# Minibinder design against type VI secretion system protein ImpB

Target, type VI secretion system protein ImpB: MDNEIKTAAEAIEADALPRLYEVHSDPDRRNASDQPVPKGMTQKPAAQKSPAQWAYERVVLYLRNFEEQLDGDHEVGMGFAGGDAGVLRIEGMGYFDPDIVTFYGKDNAGARMQLVQHVTQLNVALRALPKAVQEAPANRIGFRLAQDLETQEPAQTGENT

Starting binder: SEDEFDEIHDFVFGVLQELRDEMSPEEFENFMKSSRNIMISEEGDTVIVSLGDQKFYFKDGDFTEDDLEELADAIKAYAEAVNQ

Predicted starting complex, target first:
């Protein structure tokens, strides 16, 4: 069985990753926990990440996982509970350390919007929307954000610790 | 325009940073949670900042420093009211 003791490097890498647990009614559904984690997320332990960075990375993982379940005619929209932002077609995300996450996109009318949230305000729903441009590939922002995390250089001198 | 959107964005974040520096972490959290959502949107030539049910309009080439100060005063007043 593959329950052997891990090396110190492997144990540190595991501590850097968010703990994800999912159960779905469809046993063939892919879970976020089954996908490779972008390398940038393993650059420092969870205790060294700001609340904003931690929240950003988790949302990126859920976006990527949700998008993977969509067919080519749909793209992700994000709804925010308790607000009047409506559903936002996400085009980008950012954070402002230590505790603010930002969402960039367009509403259904195509108006540019930016939503500013404290990490404790996060209460989001992901929705499948018909893609905005029928002749173009569906937008896959979660995959793009995850790819950005894959190529990020660490800000600190440490390796995977 | 994109330039005005970025200017308003930077101004709003400057105000938020001032509040964070002046408040405890708990007070800042309470303010942010109670403000519903801070949104910055653009419709045509106008950038709109929403602070709960208040809206502030910044038309390209037509807004002034007094308009920005009104927005800053509103954000700060809201933060004080929440923590009183």
């Amino acid at each position: 069985m593959d329950n052997e003791i891990k090396t110190a490097a492997e144990a540190i890498e595991a501590d850097a990753l968010p703990r994800l647990y999912e159960v779905h009614s469809d046993p063939d559904r892919r879970n976020a926990s089954d996908q490779p984690v972008p390398k940038g997320m393993t650059q420092k332990p969870a205790a060294q990440k700001s609340p904003a960075q931690w929240a950003y990375e988790r949302v990126v993982l859920y976006l990527r996982n949700f998008e993977e379940q969509l067919d080519g005619d749909h793209e992700v929209g994000m709804g925010f509970a308790g607000g009047d932002a409506g559903v936002l077609r996400i085009e980008g995300m950012g954070y402002f350390d230590p505790d603010i996450v930002t969402f960039y996109g367009k509403d259904n009318a195509g108006a540019r919007m930016q939503l500013v949230q404290h990490v404790t305000q996060l209460n989001v729903a992901l929705r499948a929307l018909p893609k905005a441009v029928q002749e173009a590939p569906a937008n896959r922002i979660g995959f793009r954000l995850a790819q950005d995390l894959e190529t990020q250089e660490p800000a600190q001198t440490g390796e995977n610790t | 325009s994109e330039d005005e959107f970025d200017e308003i964005h930077d101004f709003v974040f400057g105000v938020l940073q001032e509040l964070r520096d002046e408040m405890s972490p708990e007070e800042f959290e309470n303010f942010m949670k109670s403000s519903r959502n801070i949104m910055i949107s653009e419709e045509g030539d106008t950038v709109i900042v929403s602070l709960g049910d208040q809206k502030f309009y910044f038309k390209d080439g037509d807004f002034t420093e007094d308009d920005l100060e009104e927005l800053a005063d509103a954000i700060k007043a809201y933060a004080e009211a929440v923590n009183q």

All structures here are computed models, and the binding outcomes are predictions rather than measurements.

## Trial 1

The replacements in the binder's second helix are phenylalanine 28 to tyrosine and lysine 33 to arginine. Phe28 rests against target Asp99, Ile100 and His118, and Lys33 against target Thr120.

The pair is predicted to be harmful, so the starting design remains the running best. The variant has no reliable placement on the target. The added hydroxyl may fit poorly around the ring, but either replacement could be responsible.

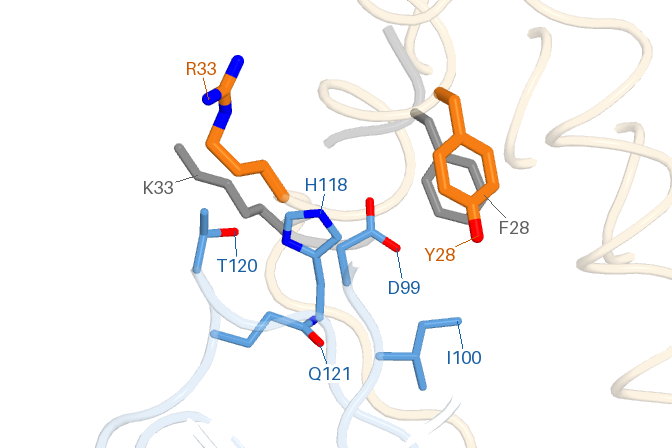
Binder Phe28 to Tyr and Lys33 to Arg (old side chains gray, new orange), with target Asp99, Ile100, His118, Thr120 and Gln121 in blue. These views use one predicted model apiece and draw its polar contacts as dashes; only those that persist from model to model count as bonds in the text.

## Trial 2

This trial changes arginine 20 to leucine and lysine 33 to alanine. In the binder's first helix, Arg20 lies against target Phe96 and Pro98, hydrogen-bonds to the Asp97 backbone and forms a salt bridge with Asp99. Lys33 touches target Thr120.

The change is predicted to be harmful and is dropped. The modeled binding position is uncertain. Leucine cannot reproduce arginine's polar bonds, which may matter, though the alanine's effect is not separated.

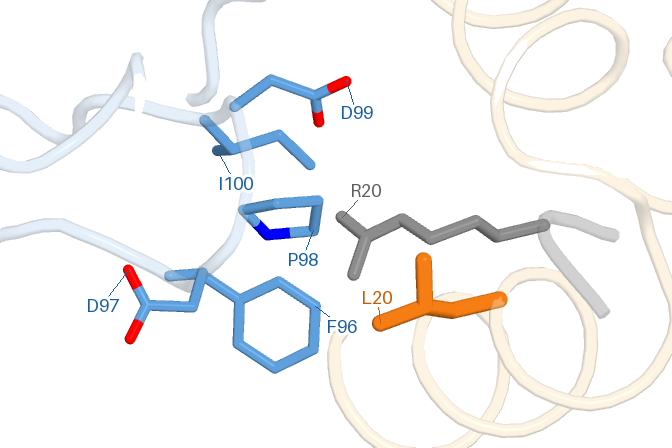
Binder Arg20 to Leu, with target Phe96, Asp97, Pro98 and Asp99.

## Trial 3

The binder takes glutamate 29 to phenylalanine, isoleucine 38 to valine and glutamate 42 to phenylalanine. Glu29 touches target His118 and Thr120. In the first strand, Ile38 contacts target Val116 and pairs with its backbone, while Glu42 makes a backbone bond and a salt bridge with target Arg112.

Together they are predicted to be harmful, and none is kept. No dependable complex emerges, so the loss of charge pairing with Arg112 is only one possible cause.

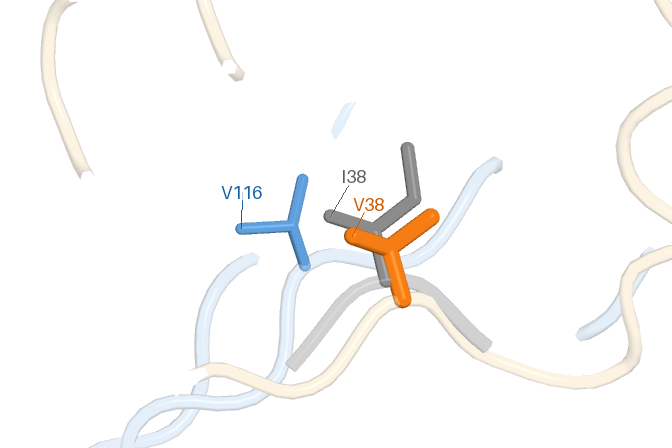
Binder Ile38 to Val, with target Val116.

## Trial 4

The replacements are arginine 20 to leucine, asparagine 37 to leucine and glutamate 43 to arginine. Binder Arg20 holds the target's Phe96–Asp99 stretch. Loop residue Asn37 touches target Leu115 and hydrogen-bonds to Gln117, and Glu43 only grazes target Ala111.

This set is predicted to be harmful and is discarded. Its placement is unresolved. Leu20 recurs from trial 2, which casts suspicion on it without isolating it.

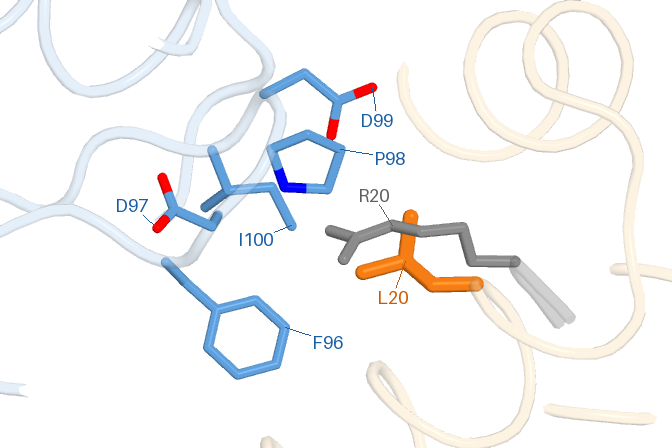
Binder Arg20 to Leu, with target Phe96, Asp97, Pro98 and Asp99.

## Trial 5

Here the binder changes arginine 20 to tyrosine, lysine 33 to aspartate and methionine 39 to isoleucine. Arg20 pairs with target Asp99, Lys33 touches Thr120, and Met39 reaches from the first strand to target Ala85, Met113 and Leu115.

The combination is predicted to be harmful, leaving the starting design in place. Without a trustworthy complex the cause stays open, though branched isoleucine may fit that nonpolar patch less well than flexible methionine.

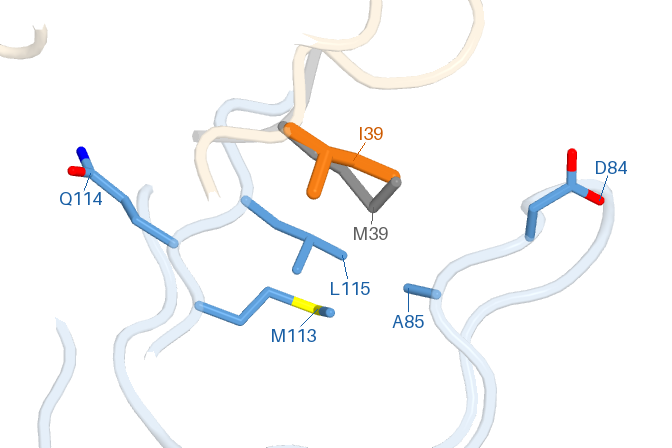
Binder Met39 to Ile, with target Ala85, Met113 and Leu115.

## Trial 6

The first helix takes phenylalanine 5 to arginine and glutamine 17 to alanine. Binder Phe5 lies against target Arg112, and Gln17 against target Phe96.

The pair is predicted to be very helpful and enters the running best. Arg5 hydrogen-bonds to target Gln114, despite sitting near the like charge of Arg112. Ala17 still touches Phe96, while binder Phe13 loses contact with target Thr102, and Lys33 with Thr120. The gain could come from the new bond, or from a small, helix-favoring alanine seating well against the aromatic ring.

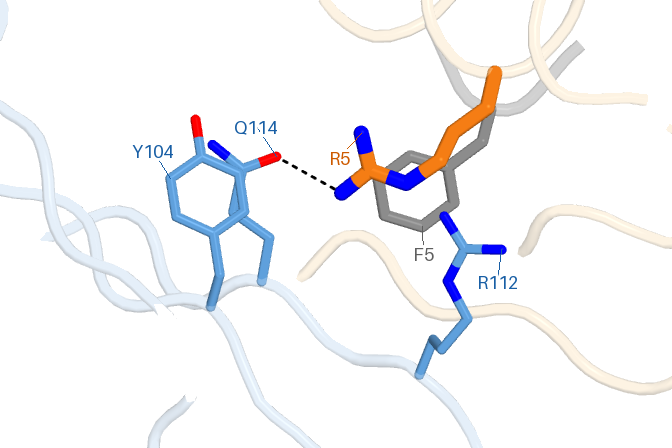
Binder Phe5 to Arg, with target Tyr104, Arg112 and Gln114.

## Trial 7

The replacements are phenylalanine 13 to histidine and phenylalanine 28 to tryptophan. Binder Phe13, in the first helix, covers target Phe96 and Val116. Phe28 meets target Asp99, Ile100 and His118.

The result is predicted to be very harmful, and both phenylalanines stay. The variant finds no credible binding position. Histidine may be too polar for its hydrophobic neighbors, tryptophan too large for its site, or both.

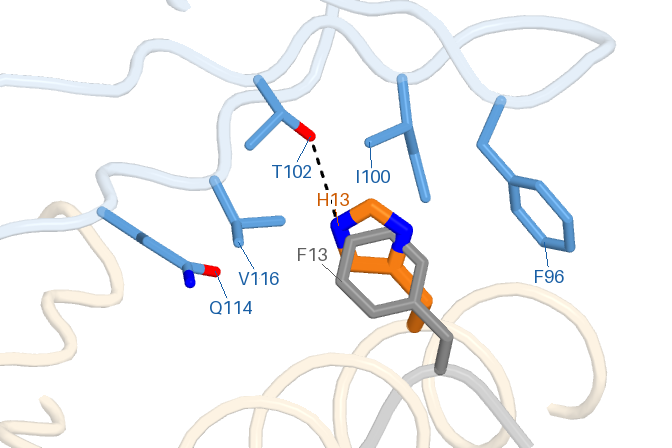
Binder Phe13 to His, with target Phe96, Ile100, Thr102 and Val116.

## Trial 8

This trial changes glutamate 2 to arginine and arginine 20 to methionine. Binder Glu2, near the start of the first helix, forms a salt bridge with target Arg112. Arg20 forms one with target Asp99 and touches Pro98.

These replacements are predicted to be harmful and are left behind. Arg2 makes no lasting target contact. Met20 lies against target Phe96, Pro98 and Ile100, and binder Arg36 gains a bond to the target's Gly82 backbone. Those additions apparently fail to make up for the lost polar pairings.

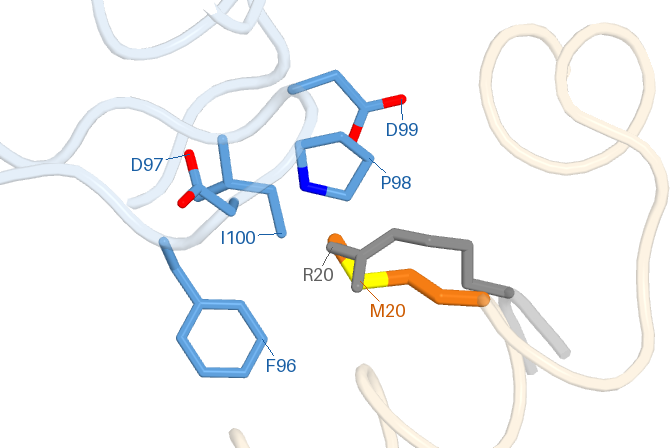
Binder Arg20 to Met, with target Phe96, Pro98, Asp99 and Ile100.

## Trial 9

The binder takes arginine 5 to tryptophan and asparagine 37 to glycine. Arg5 bonds to target Gln114 near the positive Arg112. Asn37 touches target Leu115 and bonds to Gln117.

The pair is predicted to be helpful, and the running best now carries both. Trp5 spreads over target Arg112, Met113 and Gln114. Gly37 only brushes target Val116 and Gln121, and binder Ile38 stops packing against Val116. A broad ring without the charge repulsion is a plausible benefit, although glycine could also ease the loop into the strand.

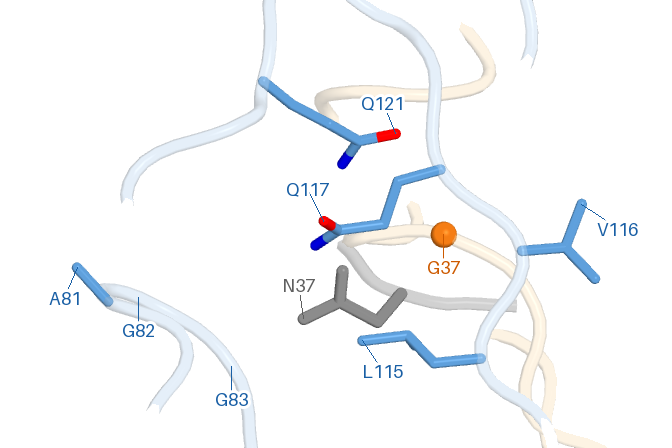
Binder Asn37 to Gly, with target Leu115, Val116, Gln117 and Gln121.

## Trial 10

The replacements are tryptophan 5 to phenylalanine and glutamate 29 to lysine. Binder Trp5 covers target Arg112, Met113 and Gln114. Glu29 touches target His118 and Thr120 and hydrogen-bonds to the latter.

This change is predicted to be harmful, so the running best holds. Phe5 no longer reaches Met113, and Lys29 keeps its neighbors without the bond. Binder Glu2 loses its salt bridge, while His9 gains packing on target Gln114 and Phe13 on Thr102. The smaller ring may cover too little, but the charge reversal could also contribute.

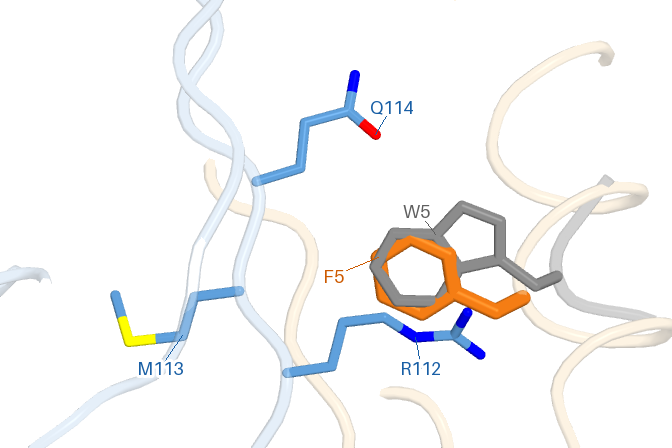
Binder Trp5 to Phe, with target Arg112, Met113 and Gln114.

## Trial 11

The binder changes histidine 9 to serine, arginine 20 to glutamine and arginine 36 to glutamate. His9, in the first helix, bonds to target Gln114. Arg20 engages the target's Phe96–Asp99 stretch, and loop residue Arg36 only skims target Gly82–Asp84, Gln117 and Gln121.

The set is predicted to be helpful and joins the running best. Ser9 keeps the bond to Gln114, and Gln20 hydrogen-bonds to Asp99, suggesting that a polar partner there need not be charged. Glu36 settles against Gly82 and Gly83, its backbone bonding to Gln117. Binder Phe13 gains contact with target Thr102, Leu16 with Ile100, and the Ser35 backbone bonds to Gln121. Closer seating may explain the gain, with no single replacement isolated.

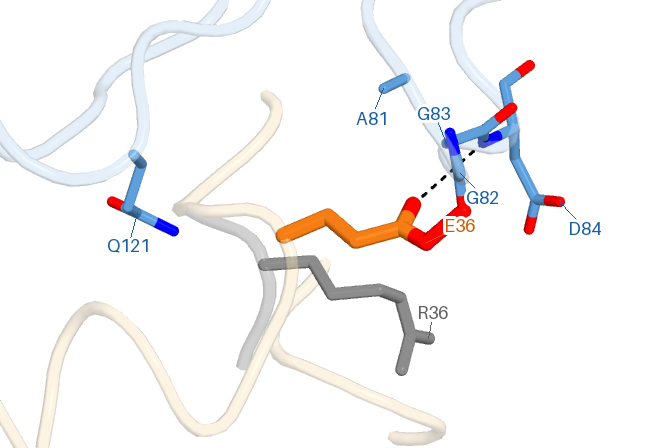
Binder Arg36 to Glu, with target Gly82, Gly83, Asp84 and Gln121.

## Trial 12

The replacements are aspartate 6 to lysine and isoleucine 40 to leucine. Binder Asp6, in the first helix, now has no persistent target contact. Ile40, in the first strand, touches target Gln114 and pairs with its backbone.

Both together are predicted to be harmless but bring no gain, and are not kept. Lys6 stays off the target, Leu40 retains only the backbone bond, and binder Trp5 adds a bond to Gln114. Strand pairing probably matters more here than side-chain packing.

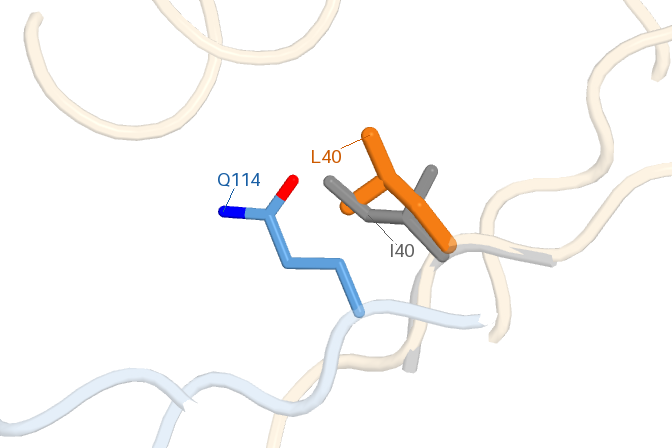
Binder Ile40 to Leu, with target Gln114.

## Trial 13

This trial changes glutamate 2 to asparagine, aspartate 21 to glutamate and lysine 33 to asparagine. Binder Glu2 pairs with target Arg112, Asp21 in the first helix has no regular target partner, and Lys33 touches target Gln121.

The set is predicted to be neutral, leaving the running best unchanged. Asn2 hydrogen-bonds to Arg112, and Glu21 remains unengaged. Asn33 touches Gln121 and bonds to target Thr120 as binder Glu29 loses that bond. Binder Trp5 bonds to target Gln114. These polar exchanges seem to balance.

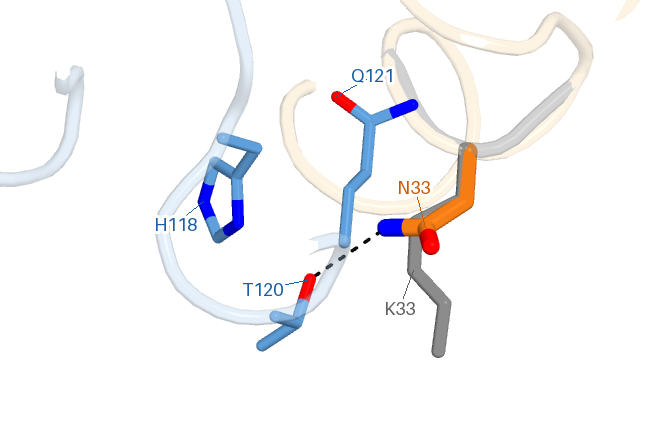
Binder Lys33 to Asn, with target His118, Thr120 and Gln121.

## Trial 14

The binder takes glutamate 29 to alanine and serine 41 to threonine. Glu29 contacts target His118 and bonds to Thr120, while Ser41, in the first strand, scarcely meets target Arg112 and Met113.

With no real shift, the pair is predicted to be harmless and is not adopted. Ala29 touches only His118, Thr41 rests on Met113, and binder Trp5 bonds to target Gln114. The Thr120 bond appears dispensable, unless the new contacts offset its loss.

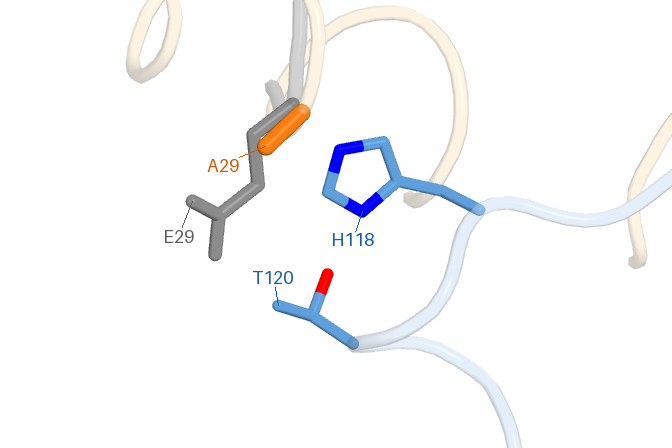
Binder Glu29 to Ala, with target His118 and Thr120.

## Trial 15

The replacements are glutamate 29 to alanine and isoleucine 40 to leucine. Binder Glu29 meets target His118 and Thr120, and Ile40 lies along target Gln114.

This pairing is predicted to be neutral, and the running best stands. Ala29 retains His118 and Leu40 its backbone bond. Binder Trp5 bonds to Gln114, and Lys33 touches Thr120. Alanine is tolerated without Thr41, so the Glu29 bond probably contributes little.

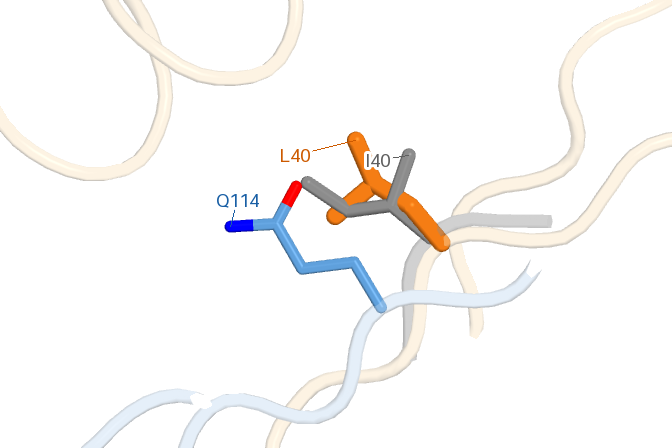
Binder Ile40 to Leu, with target Gln114.

## Trial 16

The binder changes glutamate 2 to glutamine, leucine 16 to phenylalanine and isoleucine 40 to leucine. Glu2 pairs with target Arg112, Leu16 in the first helix touches target Ile100, and Ile40 lies along target Gln114.

The combination is predicted to be harmful and is dropped. Gln2 hydrogen-bonds to Arg112, Leu40 keeps its backbone bond, and Phe16 reaches both Ile100 and target Val116. Binder Trp5 bonds to Gln114 and Glu42 packs against Arg112, but the binder's loop loses its bonds to target Gln117 and Gln121 and its contact with Gly83. Since Leu40 and an amide at position 2 were tolerated earlier, the bulkier Phe16 is the likeliest cause, perhaps by shifting the loop.

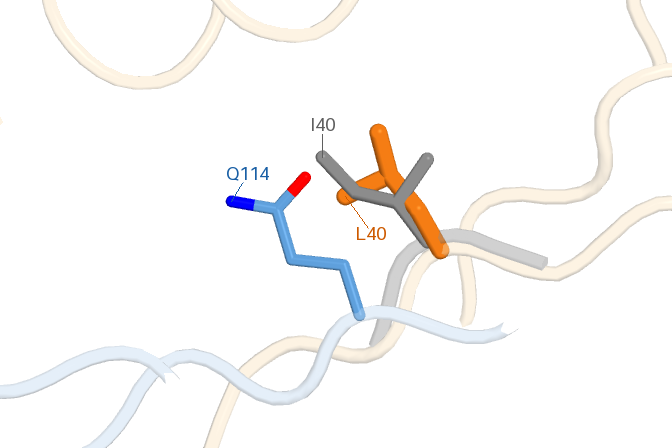
Binder Ile40 to Leu, with target Gln114.

## Trial 17

The replacements are lysine 33 to asparagine and phenylalanine 56 to leucine. Binder Lys33 touches target Gln121, while Phe56, in the third strand, has no sustained target contact.

The outcome is predicted to be neutral, so neither carries forward. Asn33 adds a bond to target Thr120, and Leu56 stays off the target. Binder Trp5 bonds to target Gln114 and Gln20 touches Pro98, while Glu2 loses its salt bridge and Phe28 its contact with Asp99. The gains and losses may cancel.

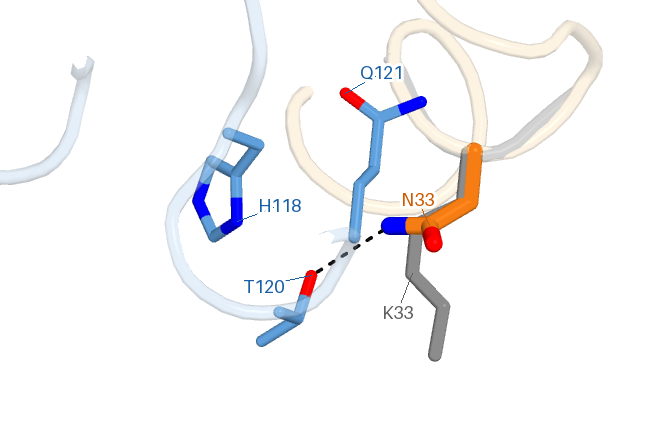
Binder Lys33 to Asn, with target His118, Thr120 and Gln121.

## Trial 18

This trial combines lysine 33 to asparagine with isoleucine 40 to leucine. These binder residues touch target Gln121 and Gln114, respectively.

The pair is predicted to be harmless, without benefit, and is not retained. Asn33 takes over the bond to target Thr120 from binder Glu29, and Leu40 keeps its backbone pairing. Binder Trp5 bonds to Gln114, and Glu42 packs against target Arg112. Both positions seem to tolerate these alternatives.

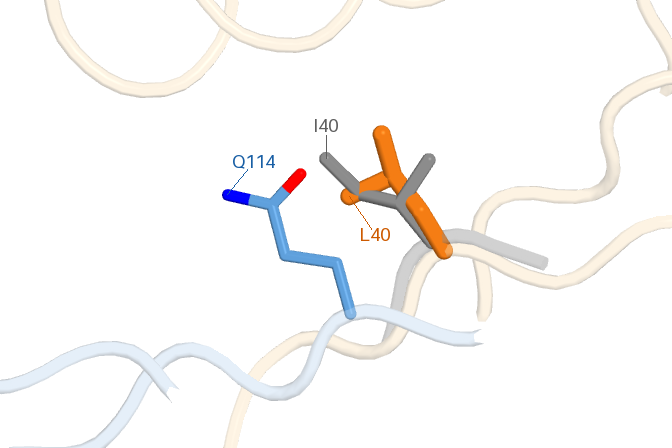
Binder Ile40 to Leu, with target Gln114.

## What the predictions favor

The overall best is the design from trial 11, carrying Trp5, Ser9, Ala17, Gln20, Glu36 and Gly37. It is predicted to be a large improvement on the start, with a confidently modeled interface.

Final binder: SEDEWDEISDFVFGVLAELQDEMSPEEFENFMKSSEGIMISEEGDTVIVSLGDQKFYFKDGDFTEDDLEELADAIKAYAEAVNQ

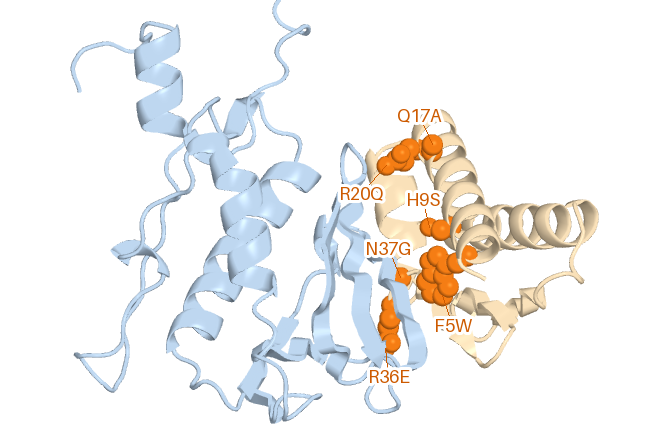
The final complex, with the target pale blue, the binder pale orange and side chains that differ from the start as orange spheres.

The models favor a binder strand whose backbone, at positions 38, 40 and 42, pairs with target Val116, Gln114 and Arg112. Beside it, binder Met39 covers target Ala85, Met113 and Leu115. Hydrophobic helix residues complete the center: Phe13 against target Phe96, Thr102 and Val116, Leu16 and Phe28 against Ile100, a small Ala17 against Phe96, and Met32 against Gln117 and His118.

Around this center, the predictions favor a broad aromatic at binder position 5, an acid or short amide at 2 facing target Arg112, and hydrogen-bonding side chains at 9 and 20 for target Gln114 and Asp99. In the binder's loop, Ser35 and Glu36, next to Gly37, offer backbone bonds to target Gln121 and Gln117. There is room for alanine at binder position 29, asparagine at 33 and leucine at 40.

Because replacements came in groups, the cautions are inferences. The predictions argue against hydrophobic residues at binder position 20, arginine at 2, a more polar ring at 13, and extra bulk at 16 or 28.